The target is a cold shock domain-containing protein from Gammaproteobacteria.

Target sequence: MEDPEYYKGIINTYNHLKGFGFIRREKGKDVFFFFEDFIERNANITIGDTVKFIIEKKPKGPRAFKIEVVSGIDQH

Starting antibody Fv, with each chain numbered sequentially: VH: QVQLVQSGAEVKKPGASVKVSCKAFGYTFTAYYMHWVRQAPGQGLEWVGWIFVIVGLTNYAQKFQGRVTMTRDTSISTAYMELSRLRSDDTAVYYCARENHESKELDIWGQGTMVTVSS VL: DIQMTQSPSSVSASVGDRVTIACRASESIDDFLNWYQQRPGKAPQLLIYAASNLHSGVPSRFSGSGSGTDFTLTINSLQPEDFATYYCQQSYDNLYTFGGGTKLEIK

Here is the predicted structure of the unmutated complex.
Amino acid sequence: MEDPEYYKGIINTYNHLKGFGFIRREKGKDVFFFFEDFIERNANITIGDTVKFIIEKKPKGPRAFKIEVVSGIDQH
Amino acid sequence: QVQLVQSGAEVKKPGASVKVSCKAFGYTFTAYYMHWVRQAPGQGLEWVGWIFVIVGLTNYAQKFQGRVTMTRDTSISTAYMELSRLRSDDTAVYYCARENHESKELDIWGQGTMVTVSS
Amino acid sequence: DIQMTQSPSSVSASVGDRVTIACRASESIDDFLNWYQQRPGKAPQLLIYAASNLHSGVPSRFSGSGSGTDFTLTINSLQPEDFATYYCQQSYDNLYTFGGGTKLEIK
């Protein structure tokens, strides 16, 4: 079982025209993502959602991928 | 012009609550985090917490957990900070400040609201 | 939690002097270090963000340097309006800790 370390954060920006945004995490730089980095194709990307994701270090900074909205949101 | 305008000074008795408002002008209110910072007379700056305006998510300094509530009304571009169970050492000027996304710096500050807690 | 230690707590200087103020973080904060100026009776104002970038409208006599844990604010050729209190602040984590401040007084 080789699960990578997952992080949690909040989508704090998303540019709908260019398809990229940033996730605020607990420490450090906000983490860049493209809309393609979500596990679900055509995911509804909503500012303020809590997401989990994997970080890959890139020359320009950290990038998130395998992004998914945290399930189990309170219902009432 | 970009500015933050806060509500007026408050005088409260110990055990009461105070709610300070901060109205934003000249920018998209929901696009930014809003912070609250306080300063007791003759003392330094102390971070109280932030609110992510678009969704209302908050993060508070541990010292204020359970006593502070930050809210906003996006229809009037106004943020609020409420502090309950006031005591004399809560006497301070309370500032709101907008966070810029780049380095998360506080680039615009309100004028401050003096809250005095005395018997 | 990230602790921010500012030194000195106060300094006396004359118009025209060069002044250096230090700020130390208890752990690396990369360049997430901001400097604020607070004149007596006024709200704080941003001077420098990301350790070394001057905020719009800030005179070039102000400069910032450092990364990681050790940071410096330098004011060259002090002017009368520079007599104020200066605060550093880390913005690396979600707790936004301020240094204790440095009061710059006229000698």
């Amino acid at each position: 079982m080789e699960d990578p370390e997952y992080y949690k954060g909040i989508i704090n920006t998303y540019n709908h025209l260019k398809g990229f945004g940033f996730i605020r995490r607990e420490k450090g730089k906000d983490v860049f993502f493209f809309f393609e980095d979500f596990i679900e194709r055509n995911a509804n990307i909503t500012i303020g959602d809590t997401v989990k994701f994997i970080i890959e270090k890139k020359p320009k900074g950290p990038r998130a991928f395998k992004i998914e909205v945290v399930s189990g949101i309170d219902q009432h | 012009q970009v500015q933050l305008v806060q509500s007026g000074a408050e005088v409260k008795k110990p055990g009461a609550s105070v709610k300070v408002s901060c109205k934003a002008f000249g920018y998209t209110f929901t696009a930014y985090y809003m912070h609250w910072v306080r300063q007791a007379p003759g003392q330094g700056l102390e971070w109280v917490g932030w609110i992510f305006v678009i969704v209302g998510l908050t993060n508070y300094a541990q010292k204020f957990q359970g006593r502070v509530t930050m809210t906003r009304d996006t229809s009037i571009s106004t943020a609020y900070m409420e502090l309950s169970r006031l005591r004399s050492d809560d006497t301070a000027v309370y500032y709101c400040a907008r966070e810029n996304h780049e380095s998360k710096e506080l680039d615009i500050w309100g004028q401050g609201t003096m809250v005095t807690v005395s018997s | 939690d990230i602790q921010m230690t500012q030194s000195p707590s106060s300094v006396s200087a004359s118009v025209g002097d060069r002044v250096t103020i230090a700020c130390r973080a208890s752990e690396s904060i990369d360049d997430f270090l901001n400097w604020y100026q607070q004149r007596p009776g006024k709200a704080p104002q941003l001077l420098i963000y990301a350790a070394s970038n001057l905020h719009s409208g800030v005179p070039s006599r102000f400069s910032g340097s450092g990364s990681g844990t050790d940071f410096t604010l330098t004011i060259n050729s002090l002017q009368p309006e520079d007599f104020a209190t200066y605060y550093c602040q880390q913005s690396y984590d979600n707790l936004y800790t301020f240094g204790g401040g440095t009061k710059l007084e006229i000698k």

All structures and effects on binding described here are computed predictions, not measurements.

## Design 1: light-chain Y92->K

Light-chain Y92 rests against target K27 and G28, and its backbone hydrogen-bonds to that of G28. What does lysine do here?

Result: Predicted affinity decreases sharply, and the starting design remains the parent. No reliable complex emerges, perhaps because lysine gives up aromatic packing and repels target K27.

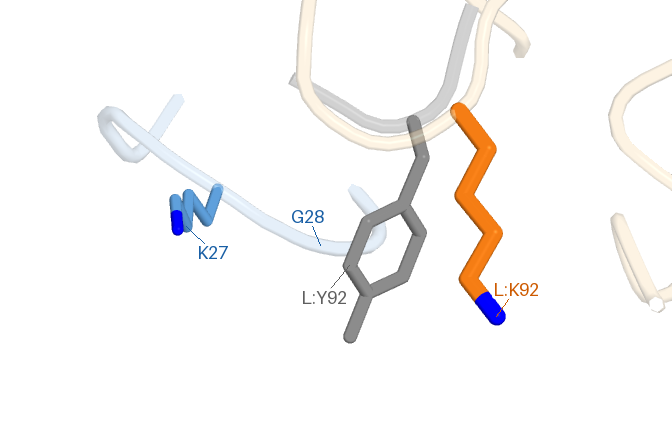
Light-chain Y92->K beside target K27 and G28, with the old side chain gray, the new one orange and target residues blue. Only one of the repeated predictions is pictured each time, with dashes for its possible hydrogen bonds; a bond that most other predictions lack is treated as absent in the text.

## Design 2: heavy-chain E99->W

Heavy-chain E99 forms a salt bridge with target R24. How does tryptophan compare?

Result: This design is expected to be a much weaker binder. Its placement is uncertain, but the lost negative charge and added bulk are likely causes.

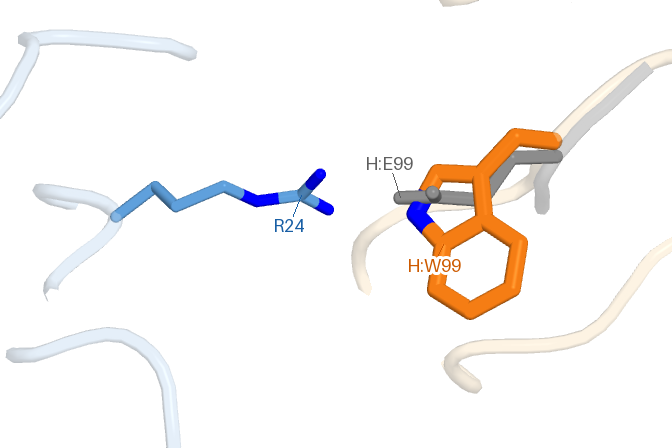
Heavy-chain E99->W, overlaid on the parent's pose, near target R24.

## Design 3: light-chain D93->L

Light-chain D93 lies against target K27. What if it becomes a nonpolar leucine?

Result: The edit is predicted to weaken binding and is dropped. The binding geometry is unresolved; aspartate may suit the nearby lysine's charge even without a salt bridge.

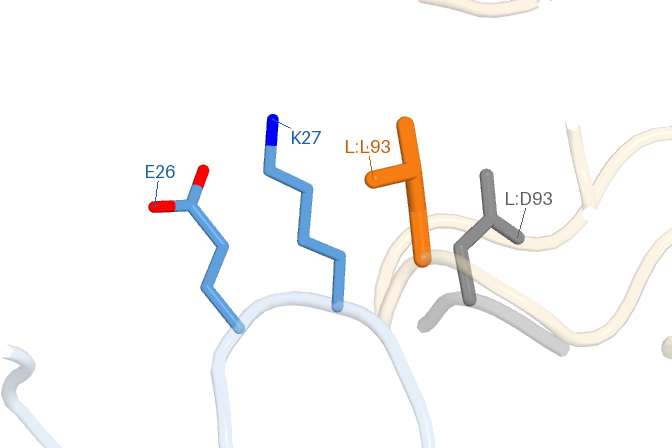
Light-chain D93->L with target E26 and K27.

## Design 4: heavy-chain H101->K

Heavy-chain H101, in CDR-H3, touches target T13. How does a longer, flexible lysine fare?

Result: Predicted affinity increases, and this design becomes the parent. K101 lies against target N12 and hydrogen-bonds to its backbone, while its own backbone bonds to target R24. Heavy-chain W50 gains contact with target I10, and heavy-chain F52 leaves target N12. The new hydrogen bonds probably anchor the loop better.

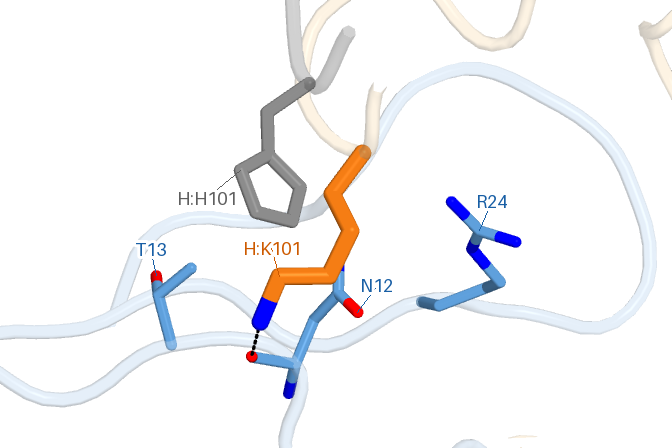
Heavy-chain H101->K with target N12, T13 and R24.

## Design 5: heavy-chain K104->R

In this parent, heavy-chain K104 salt-bridges target D30, hydrogen-bonds to the target G28 backbone and touches the like-charged target R24. What changes with arginine?

Result: The edit is predicted to be beneficial and is carried forward. The contacts stay the same, so they do not explain the gain; arginine's flat, spread-out charge may simply fit them better.

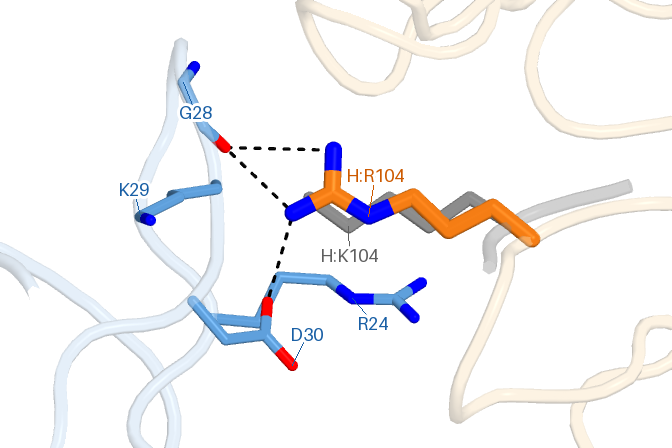
Heavy-chain K104->R among target R24, G28, K29 and D30.

## Design 6: heavy-chain Y33->F

Heavy-chain Y33, in CDR-H1, hydrogen-bonds to target N12 and leans on target R24. What follows from removing its hydroxyl?

Result: Predicted affinity decreases, so tyrosine stays. Phenylalanine still meets R24 but cannot bond to N12, suggesting that the hydroxyl matters.

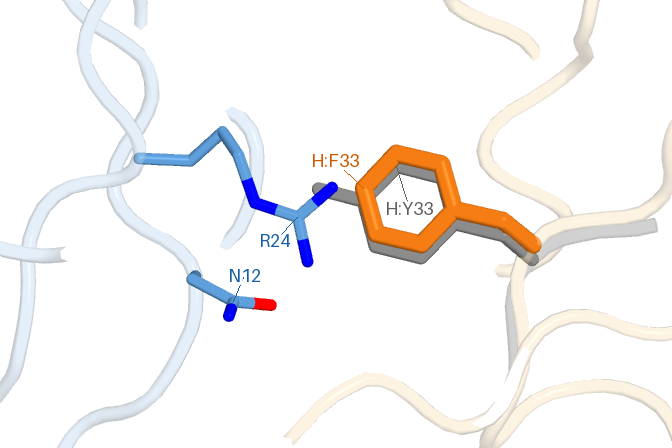
Heavy-chain Y33->F beside target N12 and R24.

## Design 7: heavy-chain V55->N

Heavy-chain V55, in CDR-H2, touches target G48. How does polar asparagine compare?

Result: This design is expected to be a stronger binder and becomes the parent. N55 keeps the contact and adds a hydrogen bond to the G48 backbone. Glycine leaves its backbone accessible, which plausibly favors a polar partner.

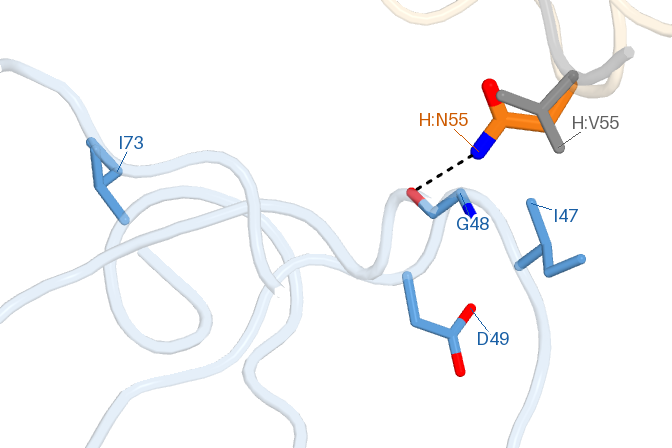
Heavy-chain V55->N near target I47, G48, D49 and I73.

## Design 8: heavy-chain F52->H

Heavy-chain F52 sits against target I10, I47 and G48. What does histidine's ring do there?

Result: The edit is predicted to be strongly deleterious. H52 retains only I10, while heavy-chain W50 and I54 lose target I10 and I47, respectively. A smaller, polar ring probably suits this hydrophobic patch poorly.

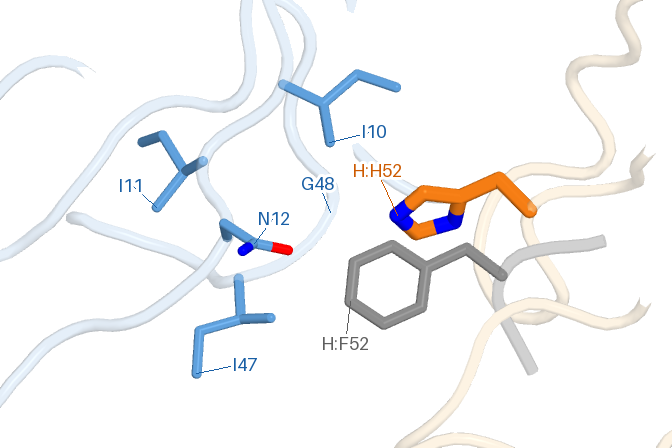
Heavy-chain F52->H with target I10, I11, N12, I47 and G48.

## Design 9: heavy-chain W50->V

Heavy-chain W50 contacts target I10. What happens when it shrinks to valine?

Result: The edit is predicted to be neutral and is not kept. V50 makes no lasting contact, and heavy-chain Y33 and F52 lose some packing. New contacts may compensate: heavy-chain I54 and E102 reach target G48 and T13, respectively, and light-chain N94 bonds to target R24.

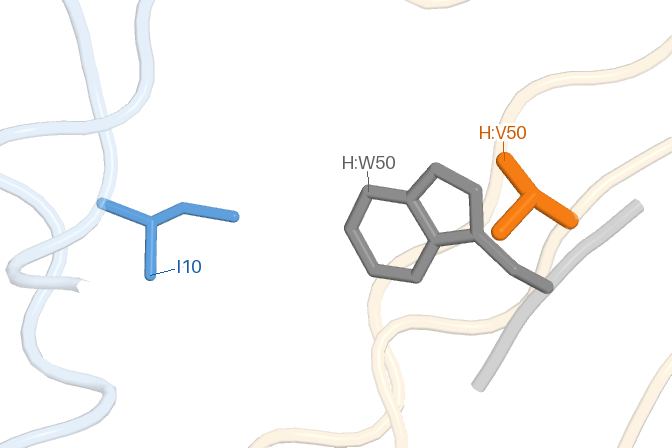
Heavy-chain W50->V beside target I10.

## Design 10: heavy-chain R104->Y

Heavy-chain R104 touches target R24, bonds to the target G28 backbone and salt-bridges target D30. How does tyrosine fare?

Result: A weaker binder is expected. Y104 touches R24 and hydrogen-bonds to D30, but the salt bridge and G28 bond disappear, as does heavy-chain K101's bond to R24. These losses apparently outweigh new contacts from light-chain F32 and N94.

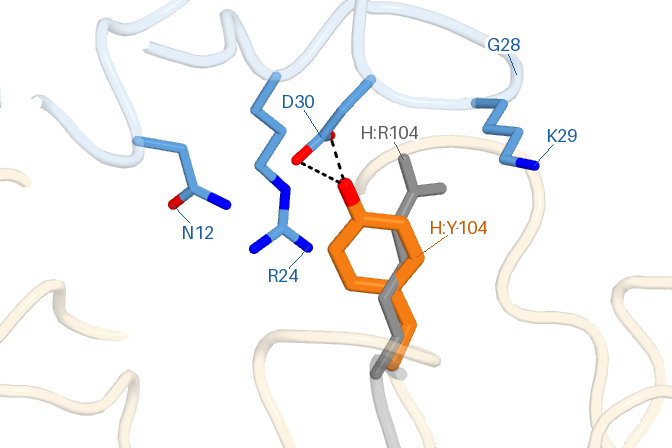
Heavy-chain R104->Y among target N12, R24, G28, K29 and D30.

## Design 11: heavy-chain E99->Y

Heavy-chain E99 pairs its charge with target R24. What if tyrosine takes its place?

Result: Predicted affinity decreases greatly. Y99 hydrogen-bonds to R24, probably a poor substitute for the salt bridge. Heavy-chain Y33 and light-chain Y96 also lose their R24 contacts, and heavy-chain I54 leaves target I47.

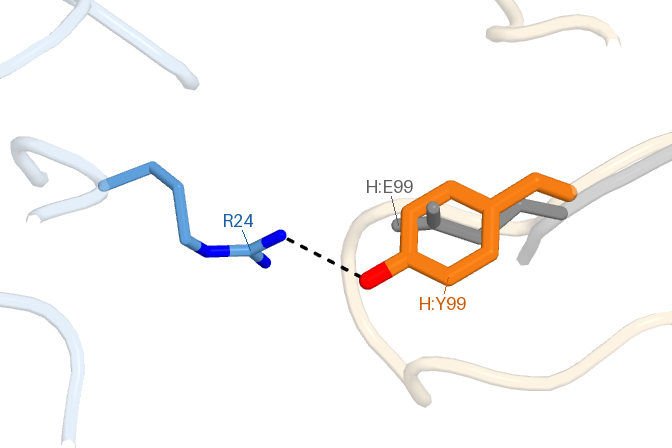
Heavy-chain E99->Y beside target R24.

## Design 12: heavy-chain E102->Q

Heavy-chain E102 only grazes target T13. Does removing its charge with glutamine matter?

Result: Predicted affinity is essentially unchanged, and the parent stays. Q102 brushes T13 just as lightly, suggesting a peripheral position.

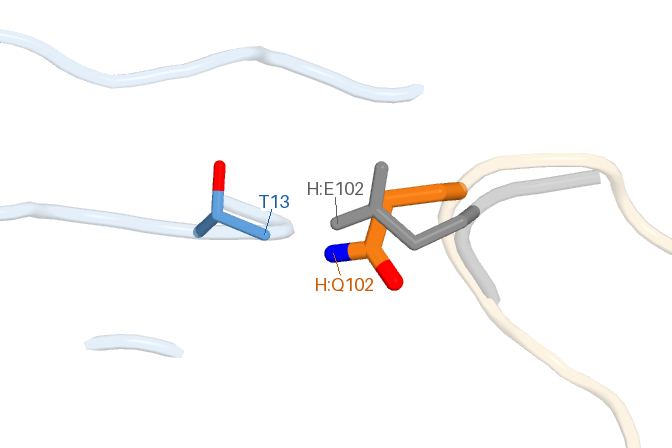
Heavy-chain E102->Q near target T13.

## Design 13: heavy-chain Y33->T

Heavy-chain Y33 bonds to target N12 and rests on target R24. How does threonine, with its hydroxyl on a short side chain, compare?

Result: The edit is predicted to weaken binding severely. No dependable arrangement emerges; threonine is probably too short to supply either contact.

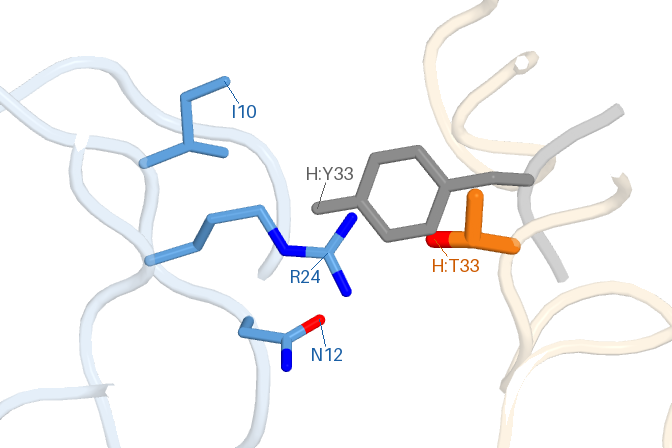
Heavy-chain Y33->T with target I10, N12 and R24.

## Design 14: light-chain N94->H

Light-chain N94 and target E26 share a hydrogen bond between their backbones. What does histidine change?

Result: The predicted effect is neutral, and the edit is set aside. H94 keeps that bond, adds another to the E26 backbone and nestles against E26. Light-chain Y96 loses its bond to target R24, possibly offsetting these gains.

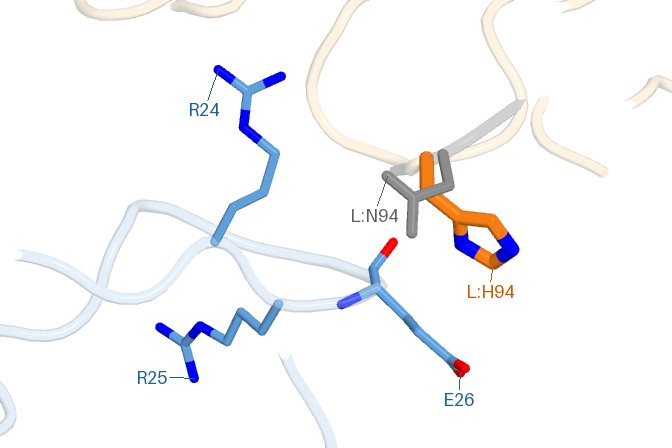
Light-chain N94->H near target R24, R25 and E26.

## Design 15: light-chain Y96->I

Light-chain Y96 hydrogen-bonds to target R24. What happens with isoleucine?

Result: This design is expected to bind about as well as the parent, which is retained. I96 has no stable target contact, and heavy-chain K101 and R104 each lose a contact with R24. Light-chain N94 may compensate by bonding to R24 and touching target E26.

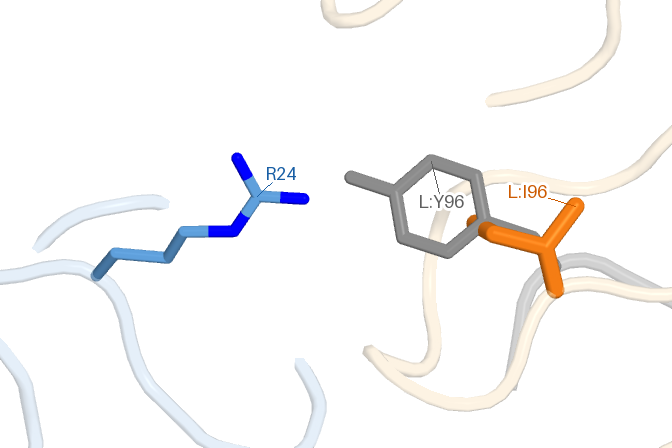
Light-chain Y96->I beside target R24.

## Design 16: heavy-chain R104->E

Heavy-chain R104 contacts the target's positive R24, negative D30 and G28 backbone. What does reversing its charge do?

Result: A large decrease in affinity is predicted. The complex cannot be placed reliably, but repulsion from D30 plausibly outweighs any attraction to R24.

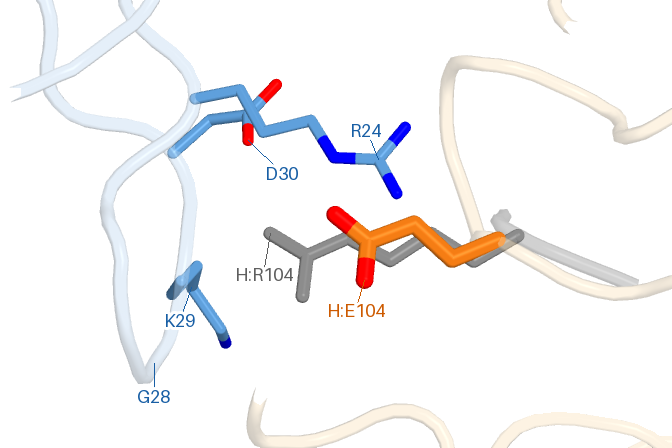
Heavy-chain R104->E among target R24, G28, K29 and D30.

## Design 17: heavy-chain E99->W

Heavy-chain E99 still salt-bridges target R24. How does tryptophan fare now that the parent carries heavy-chain N55, K101 and R104?

Result: It is again predicted to be strongly deleterious, leaving the binding mode uncertain. The gains elsewhere apparently cannot make up for replacing this glutamate.

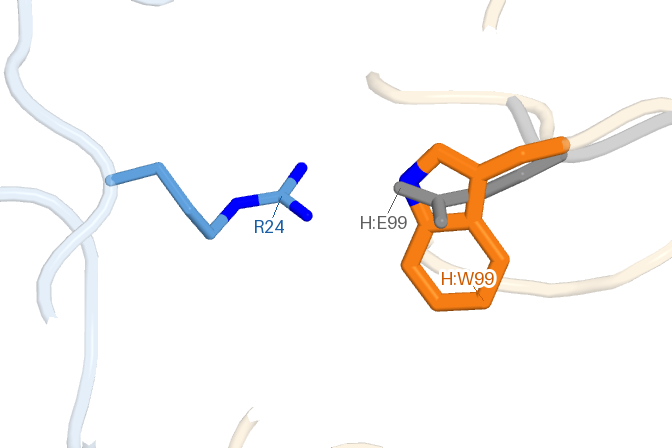
Heavy-chain E99->W, superimposed on the parent's pose, beside target R24.

## Design 18: heavy-chain E99->K

What if heavy-chain E99, the salt-bridge partner of target R24, becomes lysine?

Result: A far weaker binder is expected, and the parent stands. No trustworthy complex is obtained, probably because attraction to R24 turns into repulsion.

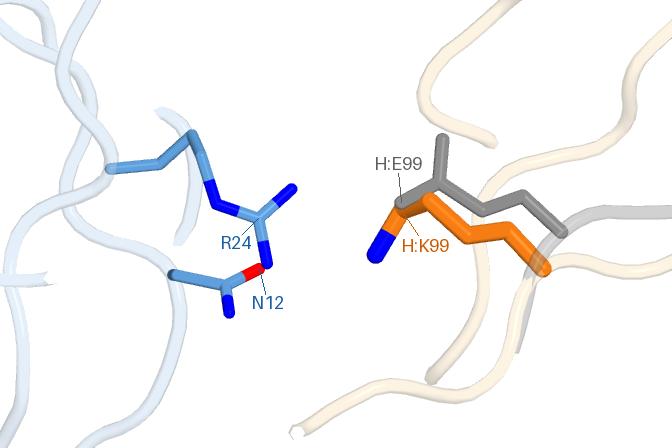
Heavy-chain E99->K with target N12 and R24.

## What the target favors

The best design is design 7, which carries heavy-chain H101->K, K104->R and V55->N and is expected to be a much stronger binder than the start.

Final sequence: VH: QVQLVQSGAEVKKPGASVKVSCKAFGYTFTAYYMHWVRQAPGQGLEWVGWIFVINGLTNYAQKFQGRVTMTRDTSISTAYMELSRLRSDDTAVYYCARENKESRELDIWGQGTMVTVSS VL: DIQMTQSPSSVSASVGDRVTIACRASESIDDFLNWYQQRPGKAPQLLIYAASNLHSGVPSRFSGSGSGTDFTLTINSLQPEDFATYYCQQSYDNLYTFGGGTKLEIK

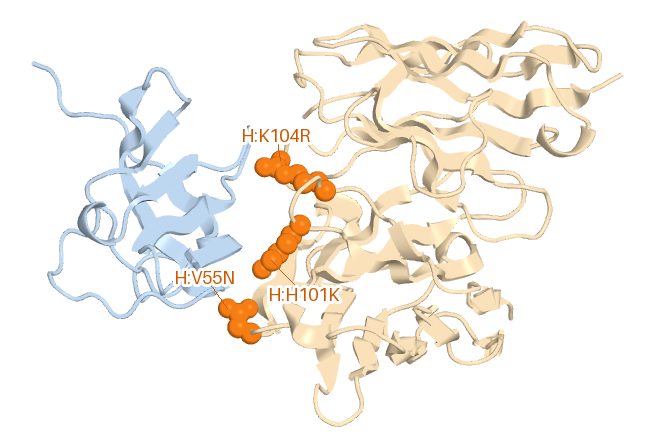
The whole final complex, with the target pale blue, the binder pale orange and side chains that differ from the start as orange spheres.

The predictions favor matched charges in CDR-H3: glutamate at heavy-chain 99 for target R24, and a positive residue, preferably arginine, at heavy-chain 104 for target D30. They also favor side chains that hydrogen-bond to the target backbone, with heavy-chain K101 reaching N12 and heavy-chain N55 reaching G48.

Around these, the preferred residues are a hydrophobic phenylalanine at heavy-chain 52 against target I10 and I47, a tyrosine at heavy-chain 33 supplying both ring and hydroxyl, and light-chain Y92 and D93 beside target K27.

Heavy-chain 50 and 102 and light-chain 94 and 96 each tolerate the one edit tried, without predicted gain. The edits to avoid are those that remove or reverse the heavy-chain 99 and 104 charges, replace the key aromatic residues with smaller or more polar ones, or make the surface facing target K27 more positive.